Student: The target is a bacterial pyridoxamine 5'-phosphate oxidase: MLNEKLLEVLSHSTDGAISIVTNGDDGPHLVNTWNSYVVVTPEDKLLIPAYGYNKTEKNLSVHNDVTLSIASKEIQGYKAKGTGFILKGTTRFLKSGEDFERMKEKFSWVRAVLEITVSSAKQML

The starting binder is a nanobody: QVQLVESGGGLVQAGGSLRLSCAASGLNLNNIVMAWFRRAPGKEREFVAAIIFILGTTYYADSVKGRFTISRDHAKNTVSLQMNSLRPEDTAVYYCAADYLLPASRVLRPSQYSYWGQGTRVTVSA

Here is the predicted structure of the unmutated complex.
């Protein structure tokens, strides 16, 4: 079960930016998406539409682990308004199938769907 | 096979109350948003209310706030819409809809929902 505060962050009306970090032979590579682009499956997986992400995809074909930073200024954290999470997980890229088609209907520009199986989600503030 | 089945529609006098129910089968409701939309004759579907099943977070159209209450029953995998202080303009076919968790900015849009019920008719007489 994903943390309920994380689900509040992802579902909030005020958008936020997400950083996605992968590791390649040449060091870390970072790309961005938005809280509002994340779709959460009943199986607690994250689906993120990708247009580019070519380097990210290359990195993940070698080491499929990923780190994400996800936050909102509007959700109450430990001490004040504003909370954030560091997620770790493993990935695959979907280019066909039911979840790909679902994402294509929501994001007509999608090339592939980054599916993340979350292994940990730690609230950082 | 995902199925959403509405029940509880009918004829009611203005000022009265009605409770709609939507039963979901074939769908794990973890991280699911469920919503009610309605379509009056000659009009497009409009948003009524939504709930994020696991969180209990609710959303309401301005036209129904304070009169309608959406709720969930984990044990029965159902969502209900309690409609109080009904008005003739609430007359419509009411549809249950569901999809994977959506941000609040997308929750109001019929196009964002993959699963739909057949609808249940509500008629509010003057």
């Amino acid at each position: 079960m994903l943390n309920e505060k994380l689900l509040e962050v992802l579902s909030h009306s005020t958008d936020g930016a997400i950083s996605i970090v992968t590791n390649g032979d040449d060091g870390p590579h970072l790309v961005n998406t938005w809280n509002s682009y994340v779709v959460v499956t009943p199986e607690d997986k994250l689906l993120i539409p990708a247009y580019g992400y070519n380097k990210t995809e290359k990195n993940l074909s070698v080491h499929n682990d990923v780190t994400l930073s996800i936050a909102s200024k509007e959700i109450q954290g430990y001490k004040a308004k504003g909370t954030g999470f560091i997620l770790k997980g493993t990935t695959r890229f979907l280019k066909s199938g039911e979840d790909f088609e679902r994402m294509k209907e929501k994001f007509s520009w999608v090339r592939a769907v980054l599916e993340i199986t979350v292994s940990s989600a730690k609230q950082m503030l | 096979q995902v199925q959403l089945v509405e029940s509880g529609g009918g004829l009611v006098q203005a000022g009265g109350s009605l409770r709609l129910s939507c039963a979901a089968s074939g769908l794990n409701l973890n991280n699911i948003v469920m919503a009610w939309f309605r379509r009056a004759p000659g009009k497009e579907r409009e948003f009524v209310a939504a709930i994020i099943f696991i969180l209990g977070t609710t959303y309401y159209a301005d036209s129904v706030k304070g009169r309608f209450t959406i709720s969930r029953d984990h044990a029965k995998n159902t969502v209900s819409l309690q409609m109080n202080s009904l008005r003739p303009e609430d007359t419509a076919v009411y549809y249950c809809a569901a999809d994977y968790l959506l941000p609040a900015s997308r929750v109001l849009r019929p196009s964002q929902y993959s699963y739909w019920g057949q609808g249940t008719r509500v008629t509010v007489s003057a």

How does it sit on the target?

Tutor: The structures and every change in binding are predictions, not measurements. Numbering runs sequentially along each chain, without an antibody scheme. The binder's CDR1 loop lies against target residues Val40 to Asp44, while CDR2 rests near the target's N-terminus. CDR3 reaches from target Ser11 and Ser13, across the strand containing Val39, to a helix bearing the positively charged Arg102 and Lys106. This design is our initial baseline.

Student: What does the substitution I32N do?

Tutor: Binder Ile32, in CDR1, rests against target Pro42. With asparagine there, predicted binding is much weaker. Asn32 only grazes the proline, and binder Asn30 loses its hydrogen bond to target Asp44. A polar amide is probably a poor partner for the nonpolar ring, and the disturbance seems to spread along the loop.

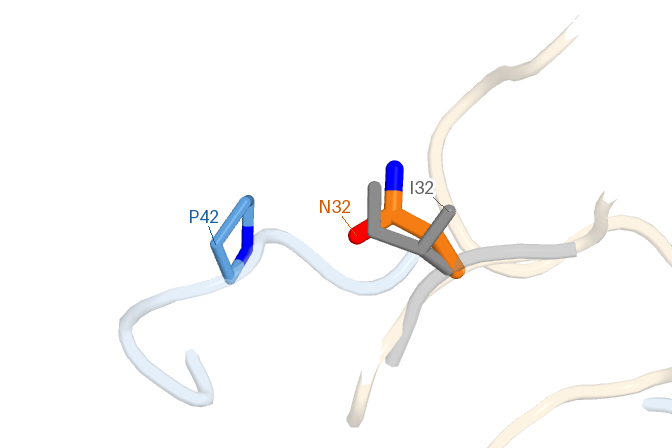
I32N beside target Pro42, with the old side chain in gray, the new one in orange and the target in blue. Dashes in these pictures mark polar contacts in a single prediction; the description keeps to bonds found in a majority of the models.

Student: How about Y100E, in CDR3?

Tutor: Binder Tyr100 lies against target Val39, Thr41, Pro42, Leu47 and Arg102, and hydrogen-bonds to the target's Asp99. The variant underperforms badly in silico. It cannot be placed reliably, so its contacts are unknown, but replacing a broad ring with a charge on a largely nonpolar patch is plausibly costly.

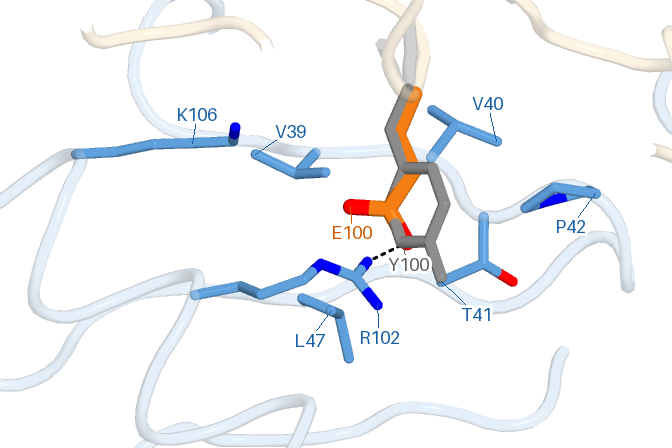
Y100E with target residues including Val39, Thr41, Pro42, Leu47 and Arg102.

Student: And Y115R?

Tutor: Tyr115, at the end of CDR3, hydrogen-bonds to target Arg102. Predicted binding stays about the same, and the baseline stands. Arg115 forms a salt bridge with target Glu98 but also approaches Arg102, so attraction and repulsion may cancel.

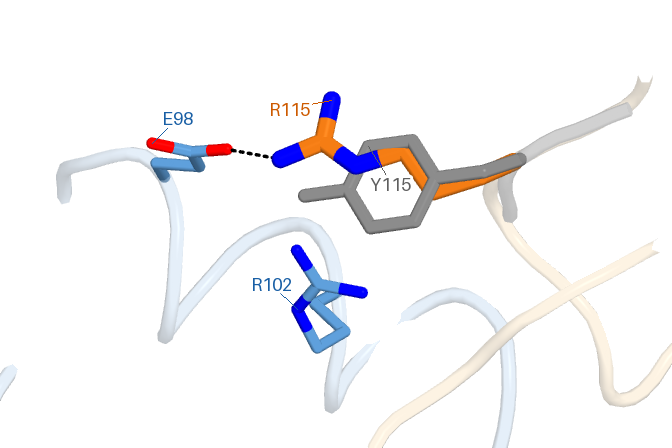
Y115R with target Glu98 and Arg102.

Student: What happens with D99Y?

Tutor: The binder's own Asp99, in CDR3, forms salt bridges with target Arg102 and Lys106. This substitution is expected to reduce affinity sharply. No trustworthy placement emerges for the variant. The likely cost is the loss of a negative charge that serves both basic side chains, though tyrosine's bulk could also matter.

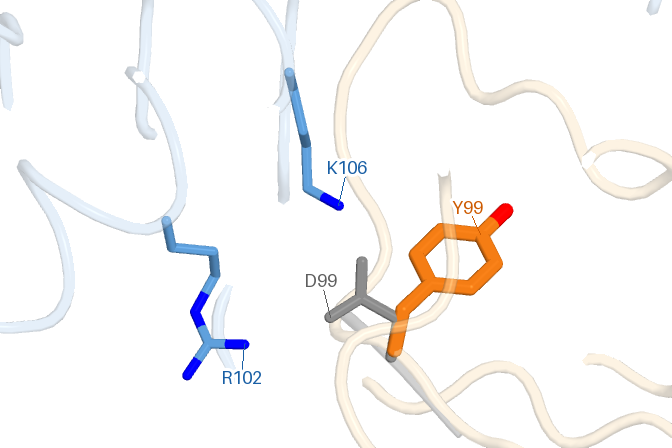
D99Y, laid onto the earlier design's pose, with target Arg102 and Lys106.

Student: What about N31K, in CDR1?

Tutor: Binder Asn31 touches target Val40 and hydrogen-bonds to Asp44 and the backbone of Thr41. The modelled interface deteriorates greatly. Lys31 meets target Pro42 and forms a salt bridge with Asp44, but the Thr41 bond is gone. Binder Asn30 also loses its hydrogen bonds, and Ile32 its contact with Pro42. The longer side chain seems to gain its charge pair at the expense of the surrounding network.

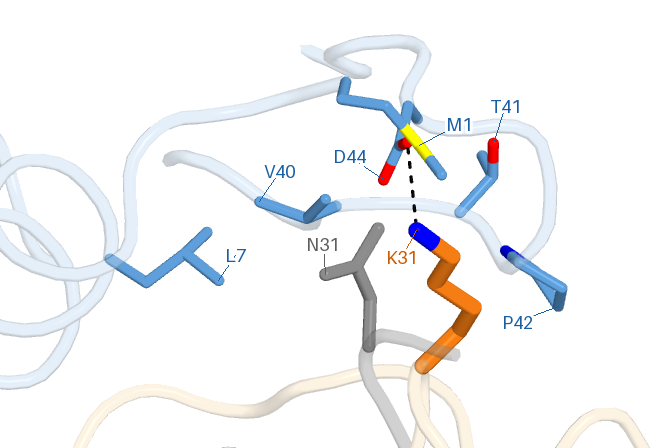
N31K with target residues including Val40, Thr41, Pro42 and Asp44.

Student: And next door, N30D?

Tutor: Binder Asn30 sits against target Pro42, hydrogen-bonding to its backbone and to Asp44. Predicted binding is far weaker with aspartate. Asp30 touches target Met1 instead, and binder Ile32 comes away from Pro42. Aspartate lacks the amide's hydrogen-bond donor and is probably repelled by Asp44 as well.

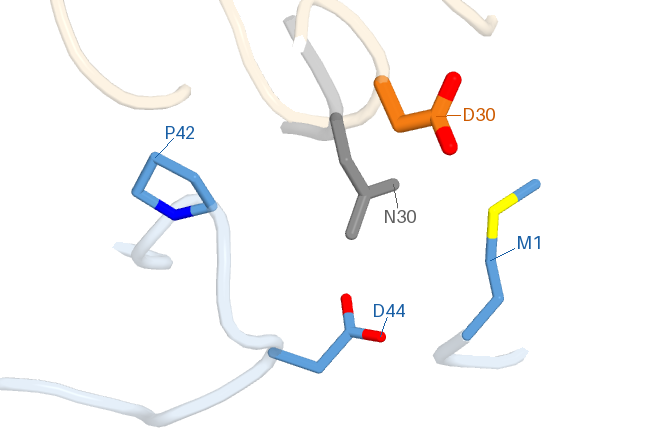
N30D with target Met1, Pro42 and Asp44.

Student: How does S114R fare?

Tutor: Ser114, in CDR3, hydrogen-bonds to target Arg102. The variant is level with the baseline in silico and is not kept. Arg114 pairs with target Glu98 while sitting near the like charge of Arg102, apparently the same trade as at binder position 115.

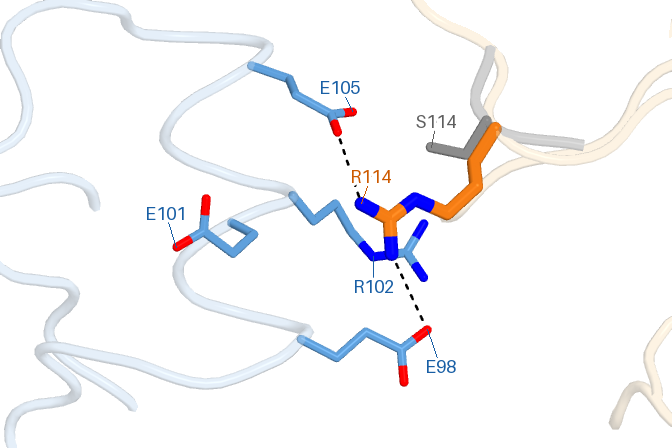
S114R with target Glu98, Glu101, Arg102 and Glu105.

Student: What does N30Y do?

Tutor: It replaces the same binder amide that bonds to target Pro42 and Asp44, and the modelled interface deteriorates severely. Tyr30 gives up those bonds and lies against target Met1. Since an uncharged replacement also does poorly, repulsion is unlikely to be the whole story here. The position seems to need a compact hydrogen-bond donor.

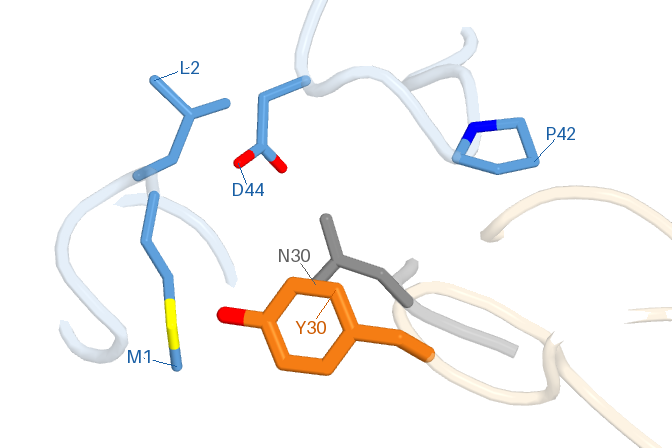
N30Y with target Met1, Leu2, Pro42 and Asp44.

Student: What about I54T, in CDR2?

Tutor: Binder Ile54 leans on target Met1. The variant outperforms the baseline in silico, so I54T is carried forward. Thr54 makes only glancing contact with target Leu7, which does not explain the gain. Perhaps a smaller, more polar residue is easier to accommodate here.

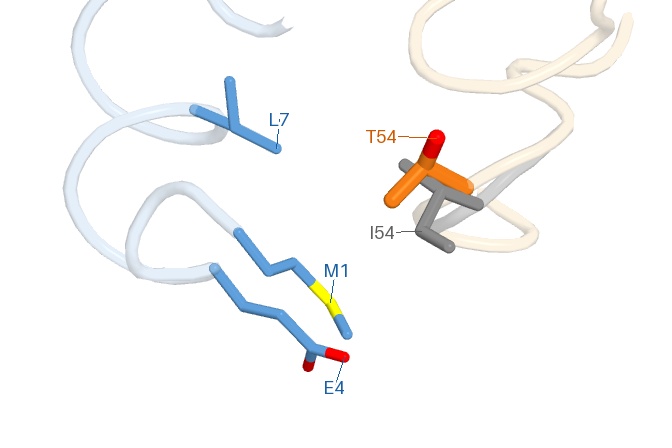
I54T with target Met1, Glu4 and Leu7.

Student: With Thr54 in place, how does N31K behave?

Tutor: Binder Asn31 still engages target Val40, the Thr41 backbone and Asp44. Once again, lysine is expected to reduce affinity greatly. It reaches target Leu7 and forms the Asp44 salt bridge, and binder Gln112 settles against target Lys106. However, binder Asn30 loses its packing with Pro42 and its bond to Asp44. On both backgrounds, a salt bridge appears unable to replace the asparagines' hydrogen bonds.

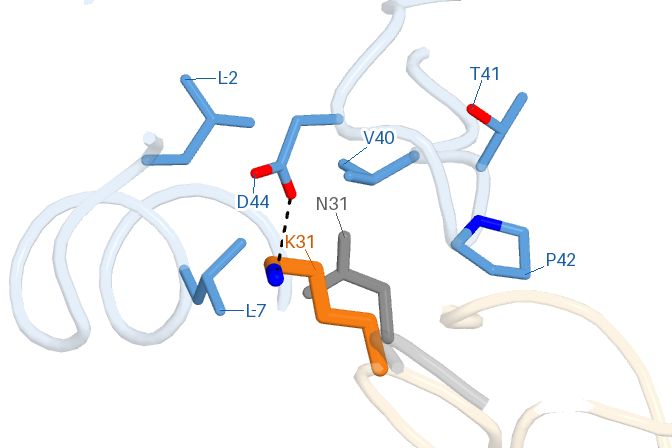
N31K with target residues including Leu7, Val40, Thr41, Pro42 and Asp44.

Student: And Y100F?

Tutor: Binder Tyr100 covers the target patch around Val39 and Pro42 and hydrogen-bonds to target Asp99. Predicted binding is essentially unchanged without the hydroxyl, so tyrosine stays. Phe100 retains target Val39, Thr41, Pro42 and Arg102, while losing the Leu47 contact and the Asp99 bond. That suggests the ring does most of the work.

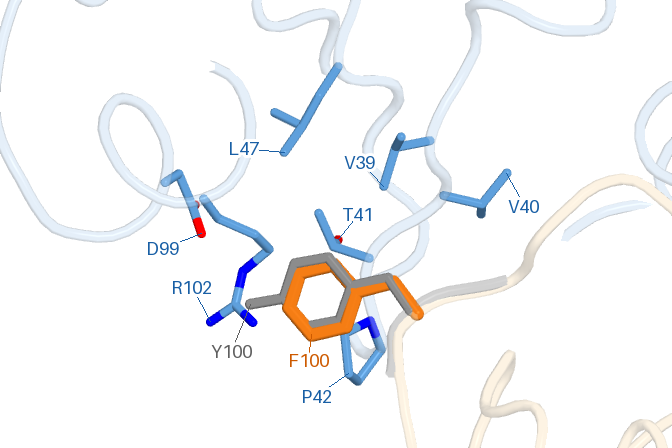
Y100F with target residues including Val39, Pro42, Leu47, Asp99 and Arg102.

Student: What happens with P103N?

Tutor: Pro103, in CDR3, sits against target Ser11 and Ser36. The modelled interface improves, and P103N joins I54T in the baseline. Asn103 keeps the Ser36 contact and hydrogen-bonds to the backbone of target Leu10 and His12. Proline cannot donate hydrogen bonds, so the gain probably comes from engaging those backbone groups, perhaps helped by a less constrained loop.

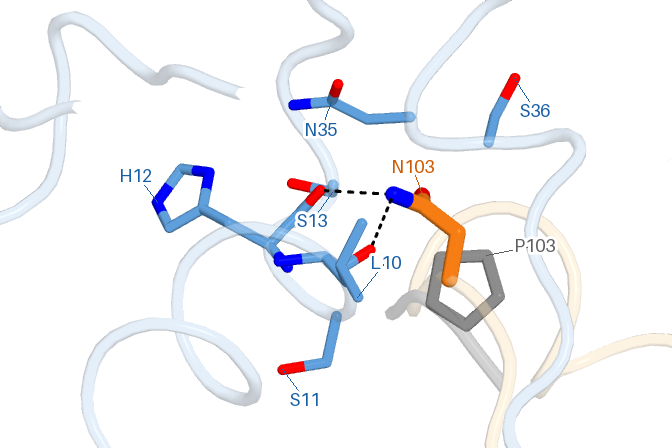
P103N with target residues including Leu10, Ser11, His12 and Ser36.

Student: How about Y100W?

Tutor: In this baseline, binder Tyr100 occupies its usual patch and hydrogen-bonds to both Asp99 and Arg102 of the target. Tryptophan makes no real difference to computed binding and is not adopted. Trp100 covers the same residues without those bonds. Elsewhere, binder Arg106 gains a bond to the backbone of target Lys106, and binder Tyr115 loses one to target Glu98. The patch seems to accept a larger ring without rewarding it.

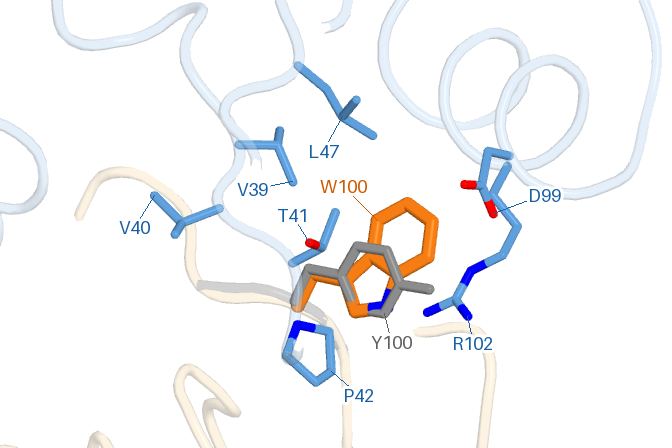
Y100W with target residues including Val39, Thr41, Pro42, Asp99 and Arg102.

Student: What does R106I do?

Tutor: Arg106, in CDR3, hydrogen-bonds to the backbone of target Ser36 and lies against Phe107. The variant underperforms in silico. Ile106 finds no lasting partner, and binder Asn103 loses its bond to target Leu10, although binder Asn28 and Leu101 gain contacts. Isoleucine probably lacks both the reach and the donor groups this spot calls for.

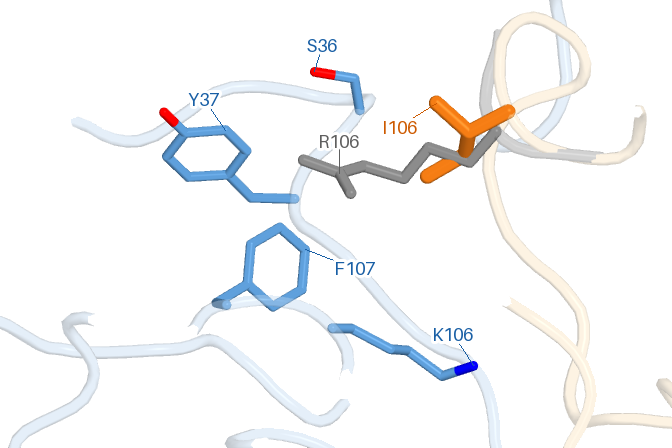
R106I with target Ser36, Tyr37, Lys106 and Phe107.

Student: And Y100A?

Tutor: Binder Tyr100 spans the target surface from Val39 and Pro42 to Asp99 and Arg102. With alanine, predicted binding is weaker. Ala100 merely brushes target Val39 and Val40. Binder Tyr115 loses its bond to target Glu98, while binder Leu101 gains contact with target Ser11. A methyl group presumably leaves bare the surface that the aromatic rings cover. Glutamate's larger penalty, on an earlier baseline, may reflect an unwelcome charge on top of that loss.

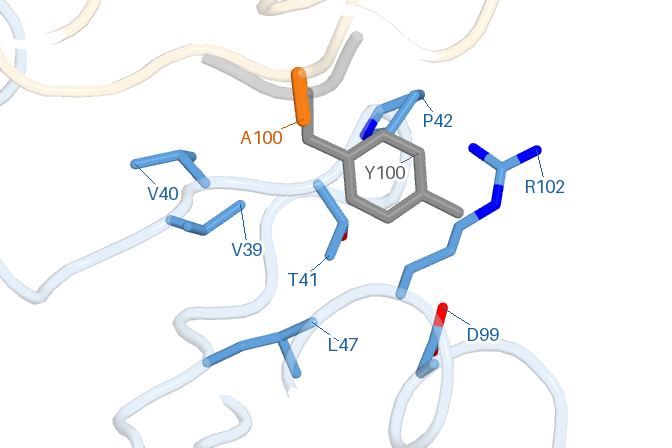
Y100A with target residues including Val39, Val40, Pro42 and Arg102.

Student: What about L102F?

Tutor: Leu102, in CDR3, only skims target Ser11, Val38, Val39 and Lys106. The substitution is expected to enhance affinity, and it enters the baseline. Phe102 itself is in only light contact with Ser11, Val38 and Val39, so its own contacts do not account for the result. Binder Leu55 now meets target Glu8, and binder Ser105 meets target Ser13, hinting that the ring may alter how the binder settles.

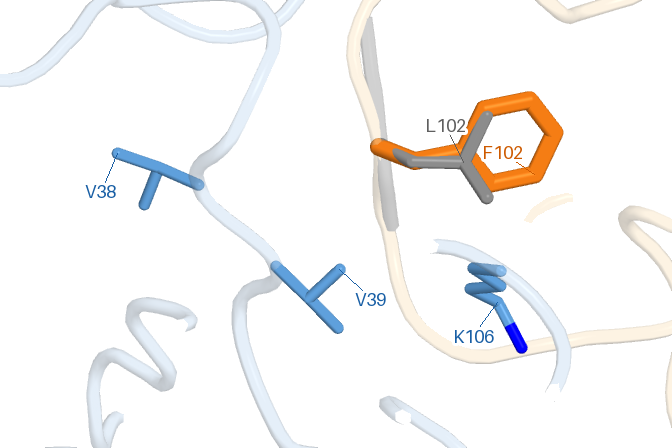
L102F with target Val38, Val39 and Lys106.

Student: Which design comes out best overall?

Tutor: The one carrying I54T, L102F and P103N. Its predicted binding is far stronger than the starting design's, and its interface is modelled with confidence. Its sequence is: QVQLVESGGGLVQAGGSLRLSCAASGLNLNNIVMAWFRRAPGKEREFVAAIIFTLGTTYYADSVKGRFTISRDHAKNTVSLQMNSLRPEDTAVYYCAADYLFNASRVLRPSQYSYWGQGTRVTVSA

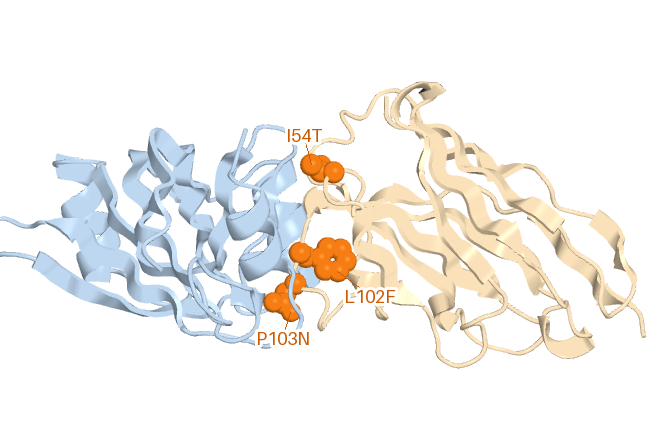
The whole final complex, with the target in pale blue, the binder in pale orange and the side chains that differ from the start as orange spheres.

Student: So what does this target want from a binder?

Tutor: In CDR1, the predictions favor compact amides at binder positions 30 and 31, bonding to target Asp44 and the nearby backbone, with nonpolar Ile32 against Pro42. In CDR3, they favor an acid at position 99 facing target Arg102 and Lys106, and an aromatic ring at 100, where tyrosine, phenylalanine and tryptophan do about equally well. They also favor side chains that can hydrogen-bond to the target's backbone, as binder Asn103 and Arg106 do. Thr54 and Phe102 are preferred in the binder too, for less clear reasons.

The predictions argue against charge or bulk in place of the asparagines at 30 and 31, a polar residue at 32, losing the acid at 99 or the ring at 100, and a short nonpolar residue at 106. A new salt bridge is no guarantee of stronger predicted binding: arginine at 114 or 115 gains nothing beside target Arg102, and lysine at 31 appears to cost far more than it brings.